Reading binder substitutions against the quinol monooxygenase YgiN

This site on YgiN poses a mixed problem. Leucines, prolines and alanines offer greasy surface, but lysine, aspartate, glutamate and arginine sit among them. A binder has to cover the greasy parts without burying a charge that has no partner. The binder here is an antibody Fv, and each candidate below carries substitutions made on the baseline, the best design so far. Everything here, from the structures to the effects on binding, is calculated from models, and nothing has been tested at the bench.

Target, YgiN: MAVLMVRATVRPECVDELEAALRKMFAAIEAARPKGVRYASYRLPDGVTYLAELEIADGIENPLSAIQEFREFQAGLKDWLAAPPSAERFEVRGAYAA
Starting Fv, heavy then light chain: VH: EVKLVESGGGLVQPGGSLRLACATSGFTFSDYQMSWVRQPPGKALEWLGFIQSKAYGGTTEYSASVKGRFTISRDNSQSSLYLQMNTLRAEDSATYYCARNISELNYALDYWGQGTLVTVSA VL: DIVMTQSPSSLAVSAGEKVTMNCKSSQSLYKFFDGLNSLAWYQQKPGQSPKLLIYWISFPYSGVPDRFTGSGSGTDFALTISSVQAEDLAVYYCKQNSEVSTFGGGTKLEIK

This is the structural model for those sequences.
């Protein structure tokens, strides 16, 4: 099982717009309750560096792609980011959730 | 200074084989995904495949046009990339380039070699 | 495979003119997770190897002059040169950036 970690730096003047889109997207995801996906977004204390964590169950397409607000968020990234994002794929070696 | 130098091109008969090499310097070769691209004379670029970095296990992916006939490999100790071409056809005649992917999972190609010419004819 | 269609196949303009060339994909390049399956533009001057110009649709590579601008989304992408210079004589290729990448057919730019 693999997880995608995406790191991005947001242009300071675009942070508010990105945050609004992020809230809208996660509200839509929570309403849709897609199965087979873990998705989280984190921000460093600098206020501009974000890390996204995405894990999709084996053998399925990304269920977030059916959500318009996810597609809109993805389409907006090129306008909000200071540089192209970086991404790395990690193999999960252990996980715990209460 | 990043350098990529292809070699091994030449004249070969249909059905034959060639092995191309790409000698690299100026960067930590094992950290990079690498690609092969070809260009028939006077025609468009055609992507052929890649091989992942050491960290990602060195797996390969190929275009449909060459899958099953061409094999990409790497020797990280020699900082070298290879293309084994089997069952060559006239339509494989092209200049062959090696290129470096800008980073893992970013498939843009930021450095290219000068190319080596392969001619397949009877 | 994703088919990339470039237009026009060739054009000739005078130095200083604005040029826009187009690249269209057979399917949306944002169907994949994070937009990393995106688009790059390459310049190939006569007798030379290709050079990376624009990647991730609109980001200029290091050393690329400001006159080069990439744009677009979904299936429709464009490269614009705001004021063409004599040294811009080249064939321009778009390439969709995925695990199975494909180039467009190229647009040949000539300077009158």
């Amino acid at each position: 099982m693999a997880v995608l970690m995406v790191r991005a730096t947001v242009r300071p003047e675009c942070v508010d717009e990105l945050e609004a889109a992020l809230r809208k997207m996660f509200a839509a995801i929570e309403a849709a309750r897609p199965k087979g996906v873990r998705y989280a977004s984190y921000r460093l204390p600098d206020g501009v560096t974000y890390l996204a964590e995405l894990e999709i169950a084996d053998g399925i397409e990304n269920p977030l792609s059916a959500i318009q607000e996810f597609r809109e968020f993805q389409a907006g990234l090129k306008d909000w980011l200071a540089a192209p994002p970086s991404a790395e794929r990690f193999e999960v070696r252990g996980a715990y959730a209460a | 200074e990043v350098k990529l130098v292809e070699s091994g091109g030449g004249l070969v008969q249909p059905g034959g084989s060639l092995r191309l090499a790409c000698a690299t310097s100026g960067f930590t070769f094992s950290d990079y995904q690498m690609s092969w691209v070809r260009q028939p004379p006077g025609k468009a670029l055609e992507w052929l495949g890649f091989i992942q970095s050491k960290a990602y296990g060195g797996t390969t992916e190929y275009s449909a046009s060459v899958k099953g006939r061409f094999t990409i490999s790497r020797d990280n100790s020699q900082s070298s990339l290879y293309l084994q071409m089997n069952t060559l056809r006239a339509e494989d005649s092209a200049t062959y380039y090696c290129a470096r992917n800008i980073s893992e999972l970013n498939y843009a190609l930021d450095y290219w070699g000068q190319g080596t010419l392969v001619t397949v004819s009877a | 495979d994703i088919v990339m269609t470039q237009s026009p196949s060739s054009l000739a303009v005078s130095a200083g003119e604005k040029v826009t060339m187009n690249c269209k994909s057979s399917q949306s390049l944002y169907k994949f997770f994070d937009g990393l399956n995106s688009l790059a533009w390459y310049q190939q001057k006569p007798g030379q190897s290709p050079k990376l110009l624009i990647y991730w649709i609109s980001f200029p590579y290091s050393g690329v002059p400001d006159r080069f601008t990439g744009s677009g989304s979904g299936t429709d992408f464009a490269l614009t040169i705001s004021s063409v210079q004599a040294e811009d004589l080249a064939v321009y290729y778009c390439k969709q950036n995925s695990e199975v990448s494909t180039f467009g057919g190229g647009t040949k730019l000539e300077i009158k």

Numbering runs sequentially along each chain. In the starting model, heavy-chain Leu105 lies against target Ala87, Glu88 and Arg89, and the side chain of heavy-chain Tyr56 hydrogen-bonds to the backbone of Arg89. Light-chain Trp56 covers target Leu77, Lys78, Leu81, Pro84 and Pro85.

1. The first candidate changes light-chain Phe33 to Leu in CDR-L1 and light-chain Ser58 to Lys in CDR-L2. It is a better predicted binder and becomes the baseline. Phe33 touched target Leu4, Val6 and Leu54; Leu33 keeps Leu4 and Leu54. Ser58 did little beyond grazing Lys78, whereas Lys58 lies along Lys78 and forms a salt bridge with Asp79. That new charge pair probably helps, though the two substitutions are not separated.

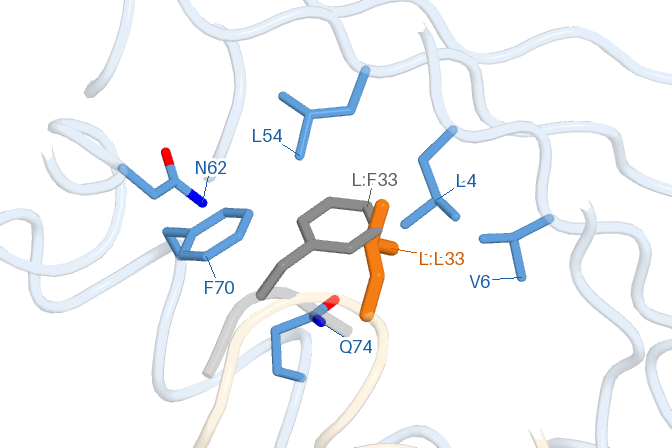
Light-chain Phe33 to Leu, old side chain gray and new one orange, near target residues in blue, including Leu4, Val6 and Leu54. Only one of the repeated predictions is pictured each time, with dashes for its possible hydrogen bonds; the discussion ignores those that don't recur across predictions.

2. Next come light-chain Tyr30 to Val (CDR-L1) and light-chain Lys58 to Ile. Together they are predicted to weaken binding greatly, so the baseline stays. Val30 does settle against target Gln74, which Tyr30 only grazed along with Arg71. Ile58 still touches Lys78 but cannot pair with Asp79, and losing that salt bridge is a likely part of the cost.

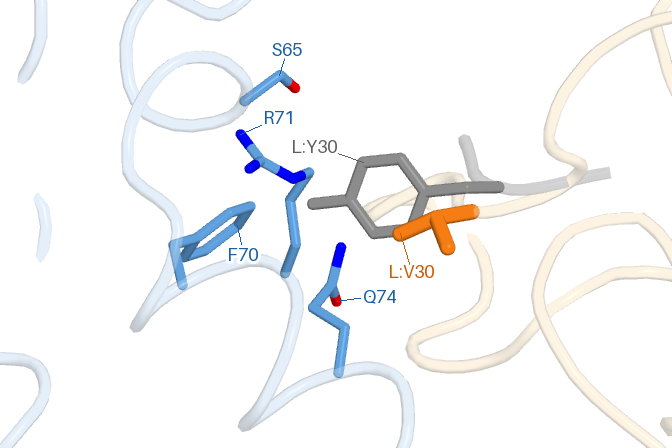
Light-chain Tyr30 to Val, with target Ser65, Phe70, Arg71 and Gln74.

3. Three substitutions arrive together: heavy-chain Gln33 to Pro (CDR-H1), heavy-chain Gly58 to Glu (CDR-H2) and light-chain Phe32 to Ser (CDR-L1). This candidate is predicted to strengthen binding, and all three carry forward. Neither heavy-chain position has a steady target contact before or after. Phe32 lay against target Tyr39, Leu54, Phe70 and Gln74, while Ser32 only skims Asn62. The contacts therefore do not explain the gain.

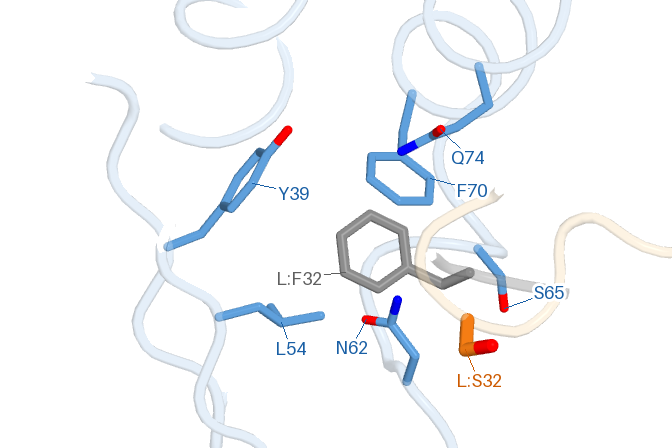
Light-chain Phe32 to Ser, with target Tyr39, Leu54, Asn62, Phe70 and others.

4. This candidate combines heavy-chain Tyr56 to Leu (CDR-H2) with light-chain Gly35 to Ala and Leu36 to His (both CDR-L1). It is a far poorer predicted binder, and the baseline holds. Leucine has no polar group to replace the hydrogen bond from Tyr56 to the Arg89 backbone, which may matter. Gly35 had no steady contact and Leu36 only brushed target Ala87 and Arg89. The new side chains are not placed reliably, so the blame cannot be divided.

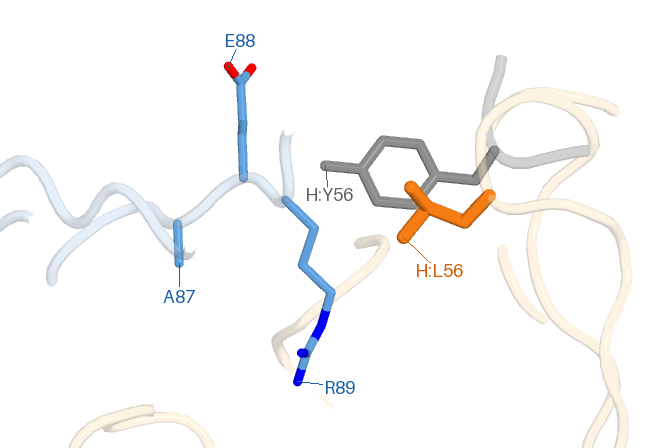
Heavy-chain Tyr56 to Leu, with target Ala87, Glu88 and Arg89.

5. Here heavy-chain Leu105 becomes Arg (CDR-H3), light-chain Asp34 becomes Gly (CDR-L1) and light-chain Lys58 becomes Asp. Predicted binding falls sharply, and the baseline is unchanged. Leu105 covered target Ala87, Glu88 and Arg89; Lys58 held Lys78 and the salt bridge to Asp79; Asp34 had no steady contact. An aspartate at 58 would put like charge near Asp79, a plausible penalty, but the model is unsure where the new residues go.

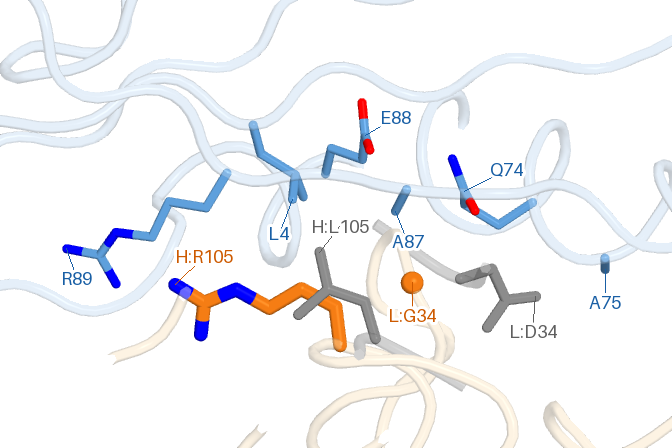
Heavy-chain Leu105 to Arg and light-chain Asp34 to Gly, with target Leu4, Gln74, Ala87, Glu88, Arg89 and others.

6. The light chain now takes Tyr55 to Val, in the framework, and Phe59 to Thr, in CDR-L2. The pair is predicted to weaken binding by a wide margin, and neither is kept. Both original rings rested on target Pro84, with Phe59 also reaching Ala83. The smaller replacements probably cover this greasy patch less well, although their positions are uncertain.

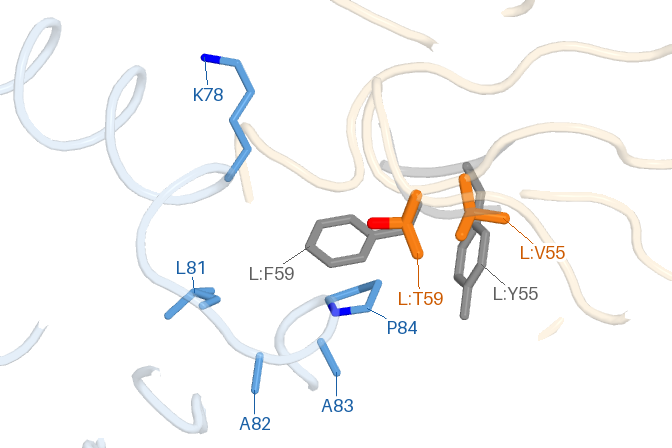
Light-chain Tyr55 to Val and Phe59 to Thr, laid onto the earlier design's pose, with target Lys78, Leu81, Ala83, Pro84 and others.

7. Light-chain Asp34 to Gly returns, this time with light-chain Lys58 to Tyr. The result is a far poorer predicted binder, and the baseline remains. Asp34 made no steady contact, but the Lys58 side chain hydrogen-bonded to the Lys78 backbone and paired with Asp79. Tyrosine is uncharged and cannot restore that salt bridge, a reasonable partial explanation given that no trustworthy pose emerges.

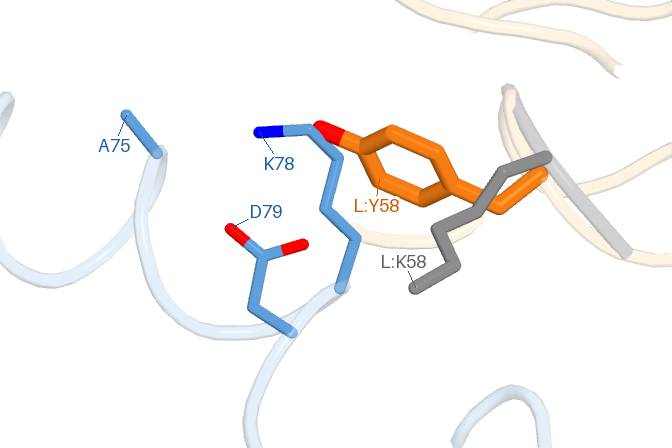
Light-chain Lys58 to Tyr, laid onto the earlier design's pose, with target Ala75, Lys78 and Asp79.

8. Heavy-chain Leu105 to Gln is paired with light-chain Lys31 to Arg (CDR-L1). This candidate is a poorer predicted binder and is set aside. Gln105 keeps target Ala87 and picks up Leu4, but loses Glu88 and Arg89. Arg31 only grazes Asn62 and Ser65, just as Lys31 did. A polar side chain is probably a weaker match for Ala87 than leucine.

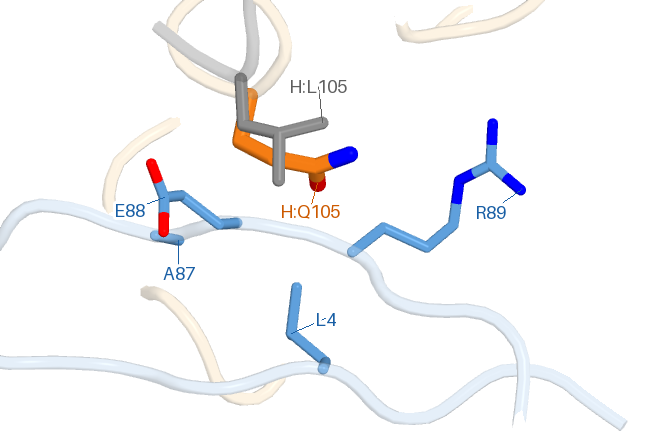
Heavy-chain Leu105 to Gln, with target Leu4, Ala87, Glu88 and Arg89.

9. Two tryptophans enter CDR-L1: light-chain Tyr30 to Trp and Leu33 to Trp. Predicted binding is about level with the baseline, which is retained. Trp30 keeps target Gln74 but gives up Ala75; Trp33 exchanges Val6 for Leu4 and keeps Leu54. One greasy, aromatic-rich arrangement seems to stand in for another.

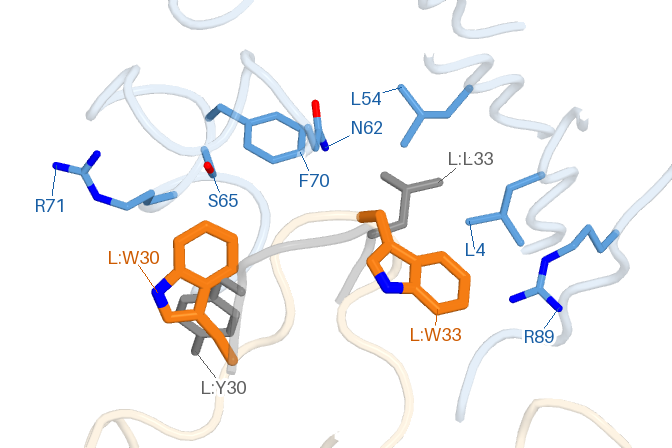
Light-chain Tyr30 to Trp and Leu33 to Trp, with target Leu4, Leu54, Ser65, Arg71 and others.

10. Light-chain Tyr30 to Trp appears again, now beside light-chain Leu33 to Ile. Once more there is no clear predicted change, and the baseline stays. Trp30 sits against target Ser65 instead of Gln74 and Ala75, and Ile33 holds Leu54 but not Val6. Leucine and isoleucine are similar in size and greasiness, which fits the small effect.

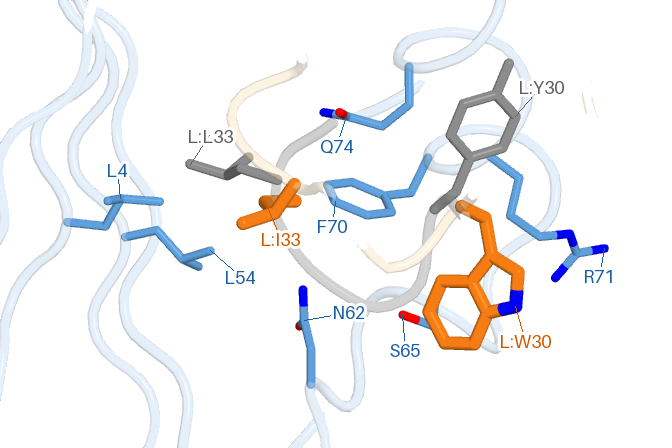
Light-chain Tyr30 to Trp and Leu33 to Ile, with target Leu54, Ser65, Arg71, Gln74 and others.

11. The same two light-chain positions change to smaller residues, Tyr30 to Gly and Leu33 to Pro. The candidate is predicted to weaken binding and is not adopted. Gly30 has no side chain with which to hold target Gln74 and Ala75, a probable loss. Pro33 still touches Leu4 and Leu54, so its share is unclear.

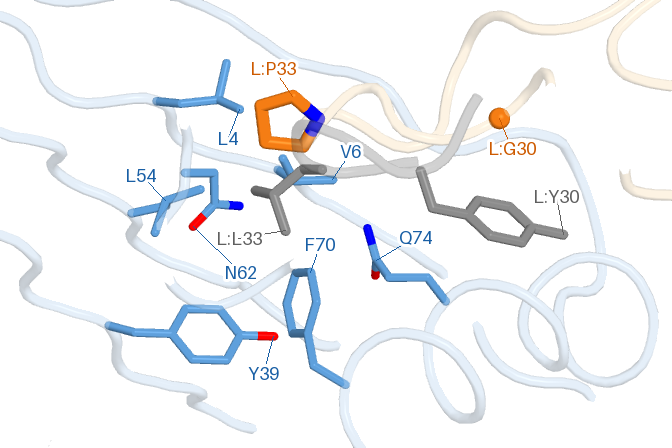
Light-chain Tyr30 to Gly and Leu33 to Pro, with target Leu4, Val6, Leu54, Gln74 and others.

12. Light-chain Leu33 to Tyr, Tyr55 to Ser and Phe59 to Glu go in together. This is a much poorer predicted binder, and the baseline stands. Leu33 touched target Val6 and Leu54, while Tyr55 and Phe59 shared Pro84. Placing a charged glutamate where a greasy ring met Ala83 and Pro84 is a likely cost, but the uncertain model cannot isolate it.

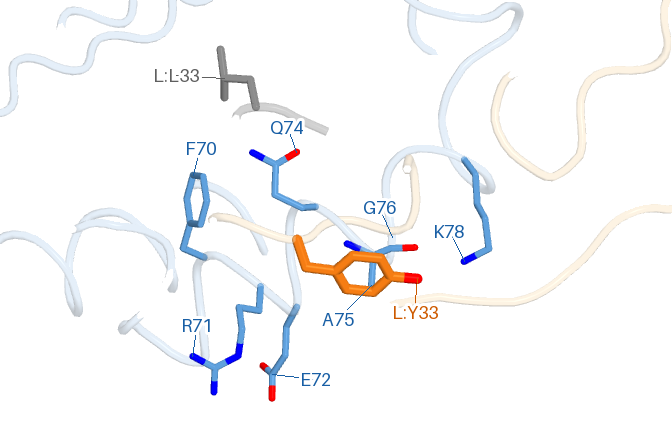
Light-chain Leu33 to Tyr, laid onto the earlier design's pose, with target Phe70, Arg71, Gln74, Lys78 and others.

13. Three CDR-L1 substitutions follow: light-chain Tyr30 to Lys, Leu33 to Met and Leu36 to Ile. Predicted binding drops severely, and none is kept. Tyr30 had rested on target Gln74 and Ala75. Lysine brings a positive charge near Arg71, which may repel it. The poses are not dependable enough to say more.

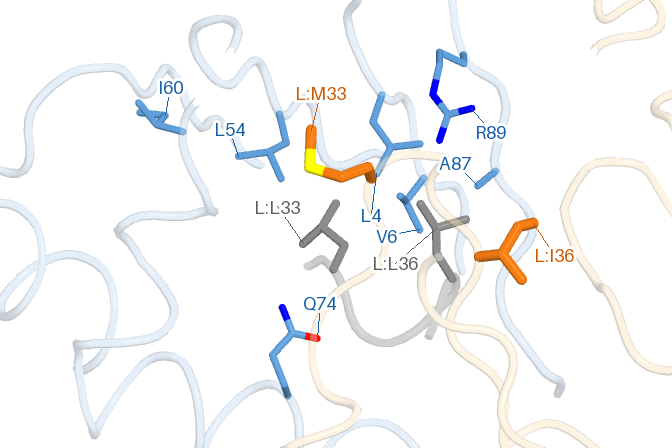
Light-chain Leu33 to Met and Leu36 to Ile, laid onto the earlier design's pose, with target Val6, Leu54, Ala87, Arg89 and others.

14. Heavy-chain Leu105 to Tyr joins light-chain Tyr30 to Leu and Asp34 to Pro. It is a poorer predicted binder, so the baseline does not move. The light chain actually gains: Leu30 touches target Arg71, Gln74 and Ala75, and Pro34 meets Gln74 and Leu77. Tyr105, however, keeps only Ala87 and loses Glu88 and Arg89, which may outweigh those gains.

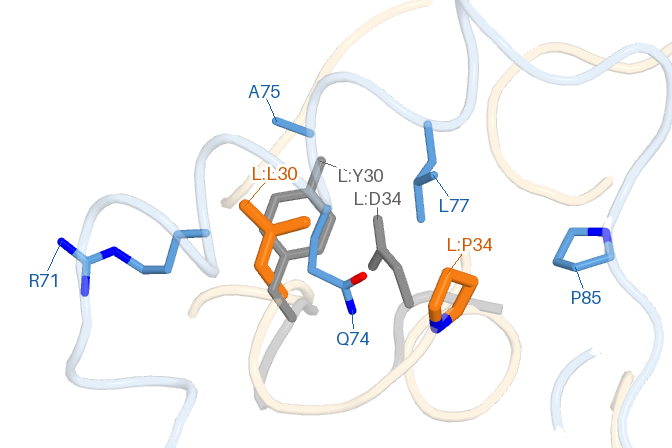
Light-chain Tyr30 to Leu and Asp34 to Pro, with target Arg71, Gln74, Ala75, Leu77 and Pro85.

15. Light-chain Lys31 to Trp and Leu36 to Pro form the next pair. The candidate is predicted to strengthen binding and becomes the baseline. Lys31 only grazed target Asn62 and Ser65; Trp31 lies against Val6, Gln74 and Leu77. Pro36 makes firmer contact with Ala87 and adds Pro85. The backbone of Leu33 also gains a hydrogen bond to Arg89. More greasy cover is the likely benefit, with credit shared.

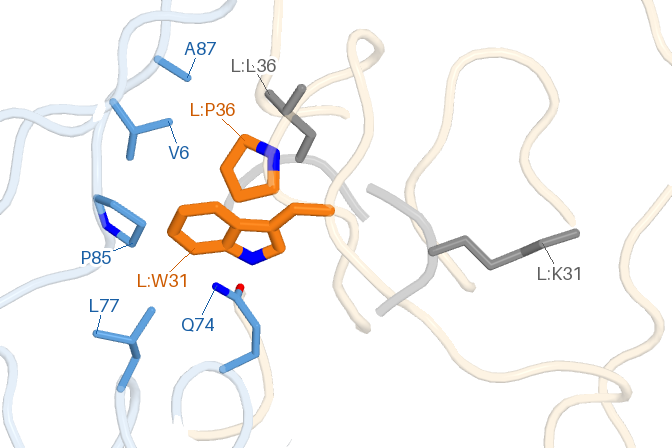
Light-chain Lys31 to Trp and Leu36 to Pro, old binder laid onto the new pose, with target Val6, Gln74, Leu77, Pro85 and Ala87.

16. Heavy-chain Leu105 to Trp is combined with light-chain Leu33 to Phe. This is a far poorer predicted binder, and the baseline is kept. Phe33 gains many contacts, among them target Leu4, Val6 and Phe70, but loses Ala2, Ile56 and the backbone hydrogen bond to Arg89. Trp105 gives up Glu88. The lost hydrogen bond may contribute, but the contacts do not account for so large a drop.

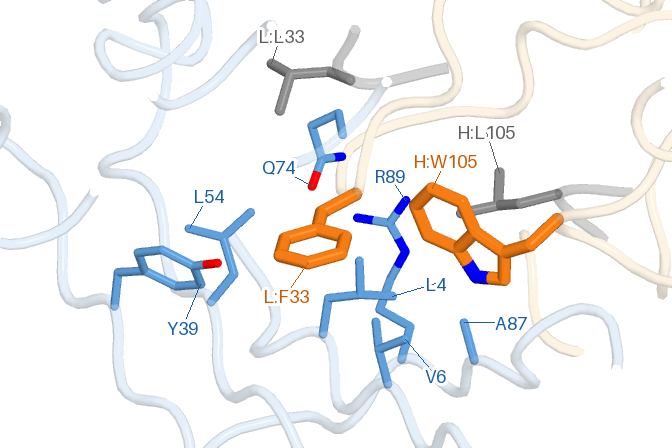
Light-chain Leu33 to Phe and heavy-chain Leu105 to Trp, old binder laid onto the new pose, with target Leu4, Val6, Ala87, Arg89 and others.

The best design overall is the candidate from paragraph 15. It is predicted to bind far more strongly than the starting Fv, though its modeled interface carries only moderate confidence.

Final Fv, heavy then light chain: VH: EVKLVESGGGLVQPGGSLRLACATSGFTFSDYPMSWVRQPPGKALEWLGFIQSKAYGETTEYSASVKGRFTISRDNSQSSLYLQMNTLRAEDSATYYCARNISELNYALDYWGQGTLVTVSA VL: DIVMTQSPSSLAVSAGEKVTMNCKSSQSLYWSLDGPNSLAWYQQKPGQSPKLLIYWIKFPYSGVPDRFTGSGSGTDFALTISSVQAEDLAVYYCKQNSEVSTFGGGTKLEIK

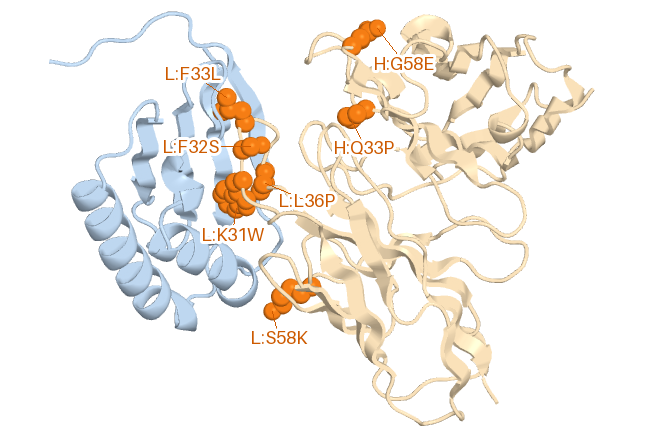
The whole final complex, target pale blue and binder pale orange, with side chains that differ from the start as orange spheres.

What does this target want from a binder? The predictions favor a greasy light-chain surface with one well-placed positive charge. At light-chain 58, lysine pairs with target Asp79; isoleucine, aspartate and tyrosine all appear in much weaker candidates, each alongside other changes. Light-chain Trp56, never varied, covers the leucines and prolines, while Tyr55 and Phe59 meet Pro84. Those two were only ever changed together, so keep both rings and avoid small, polar or charged replacements.

At light-chain 30, tyrosine or tryptophan looks safest, and glycine, valine, leucine and lysine all came with losses. Light-chain 33 favors leucine and seems to tolerate isoleucine or tryptophan. Trp31 and Pro36 are favored as a pair. On the heavy chain, keep Leu105 against Ala87, Glu88 and Arg89: arginine, glutamine, tyrosine and tryptophan all accompanied poorer predictions, never alone. Tyr56 is worth keeping for its hydrogen bond, though its one test was also a combination. Finally, do not simply count contacts: losing Phe32's came with a predicted gain, and adding Phe33's with a large predicted loss.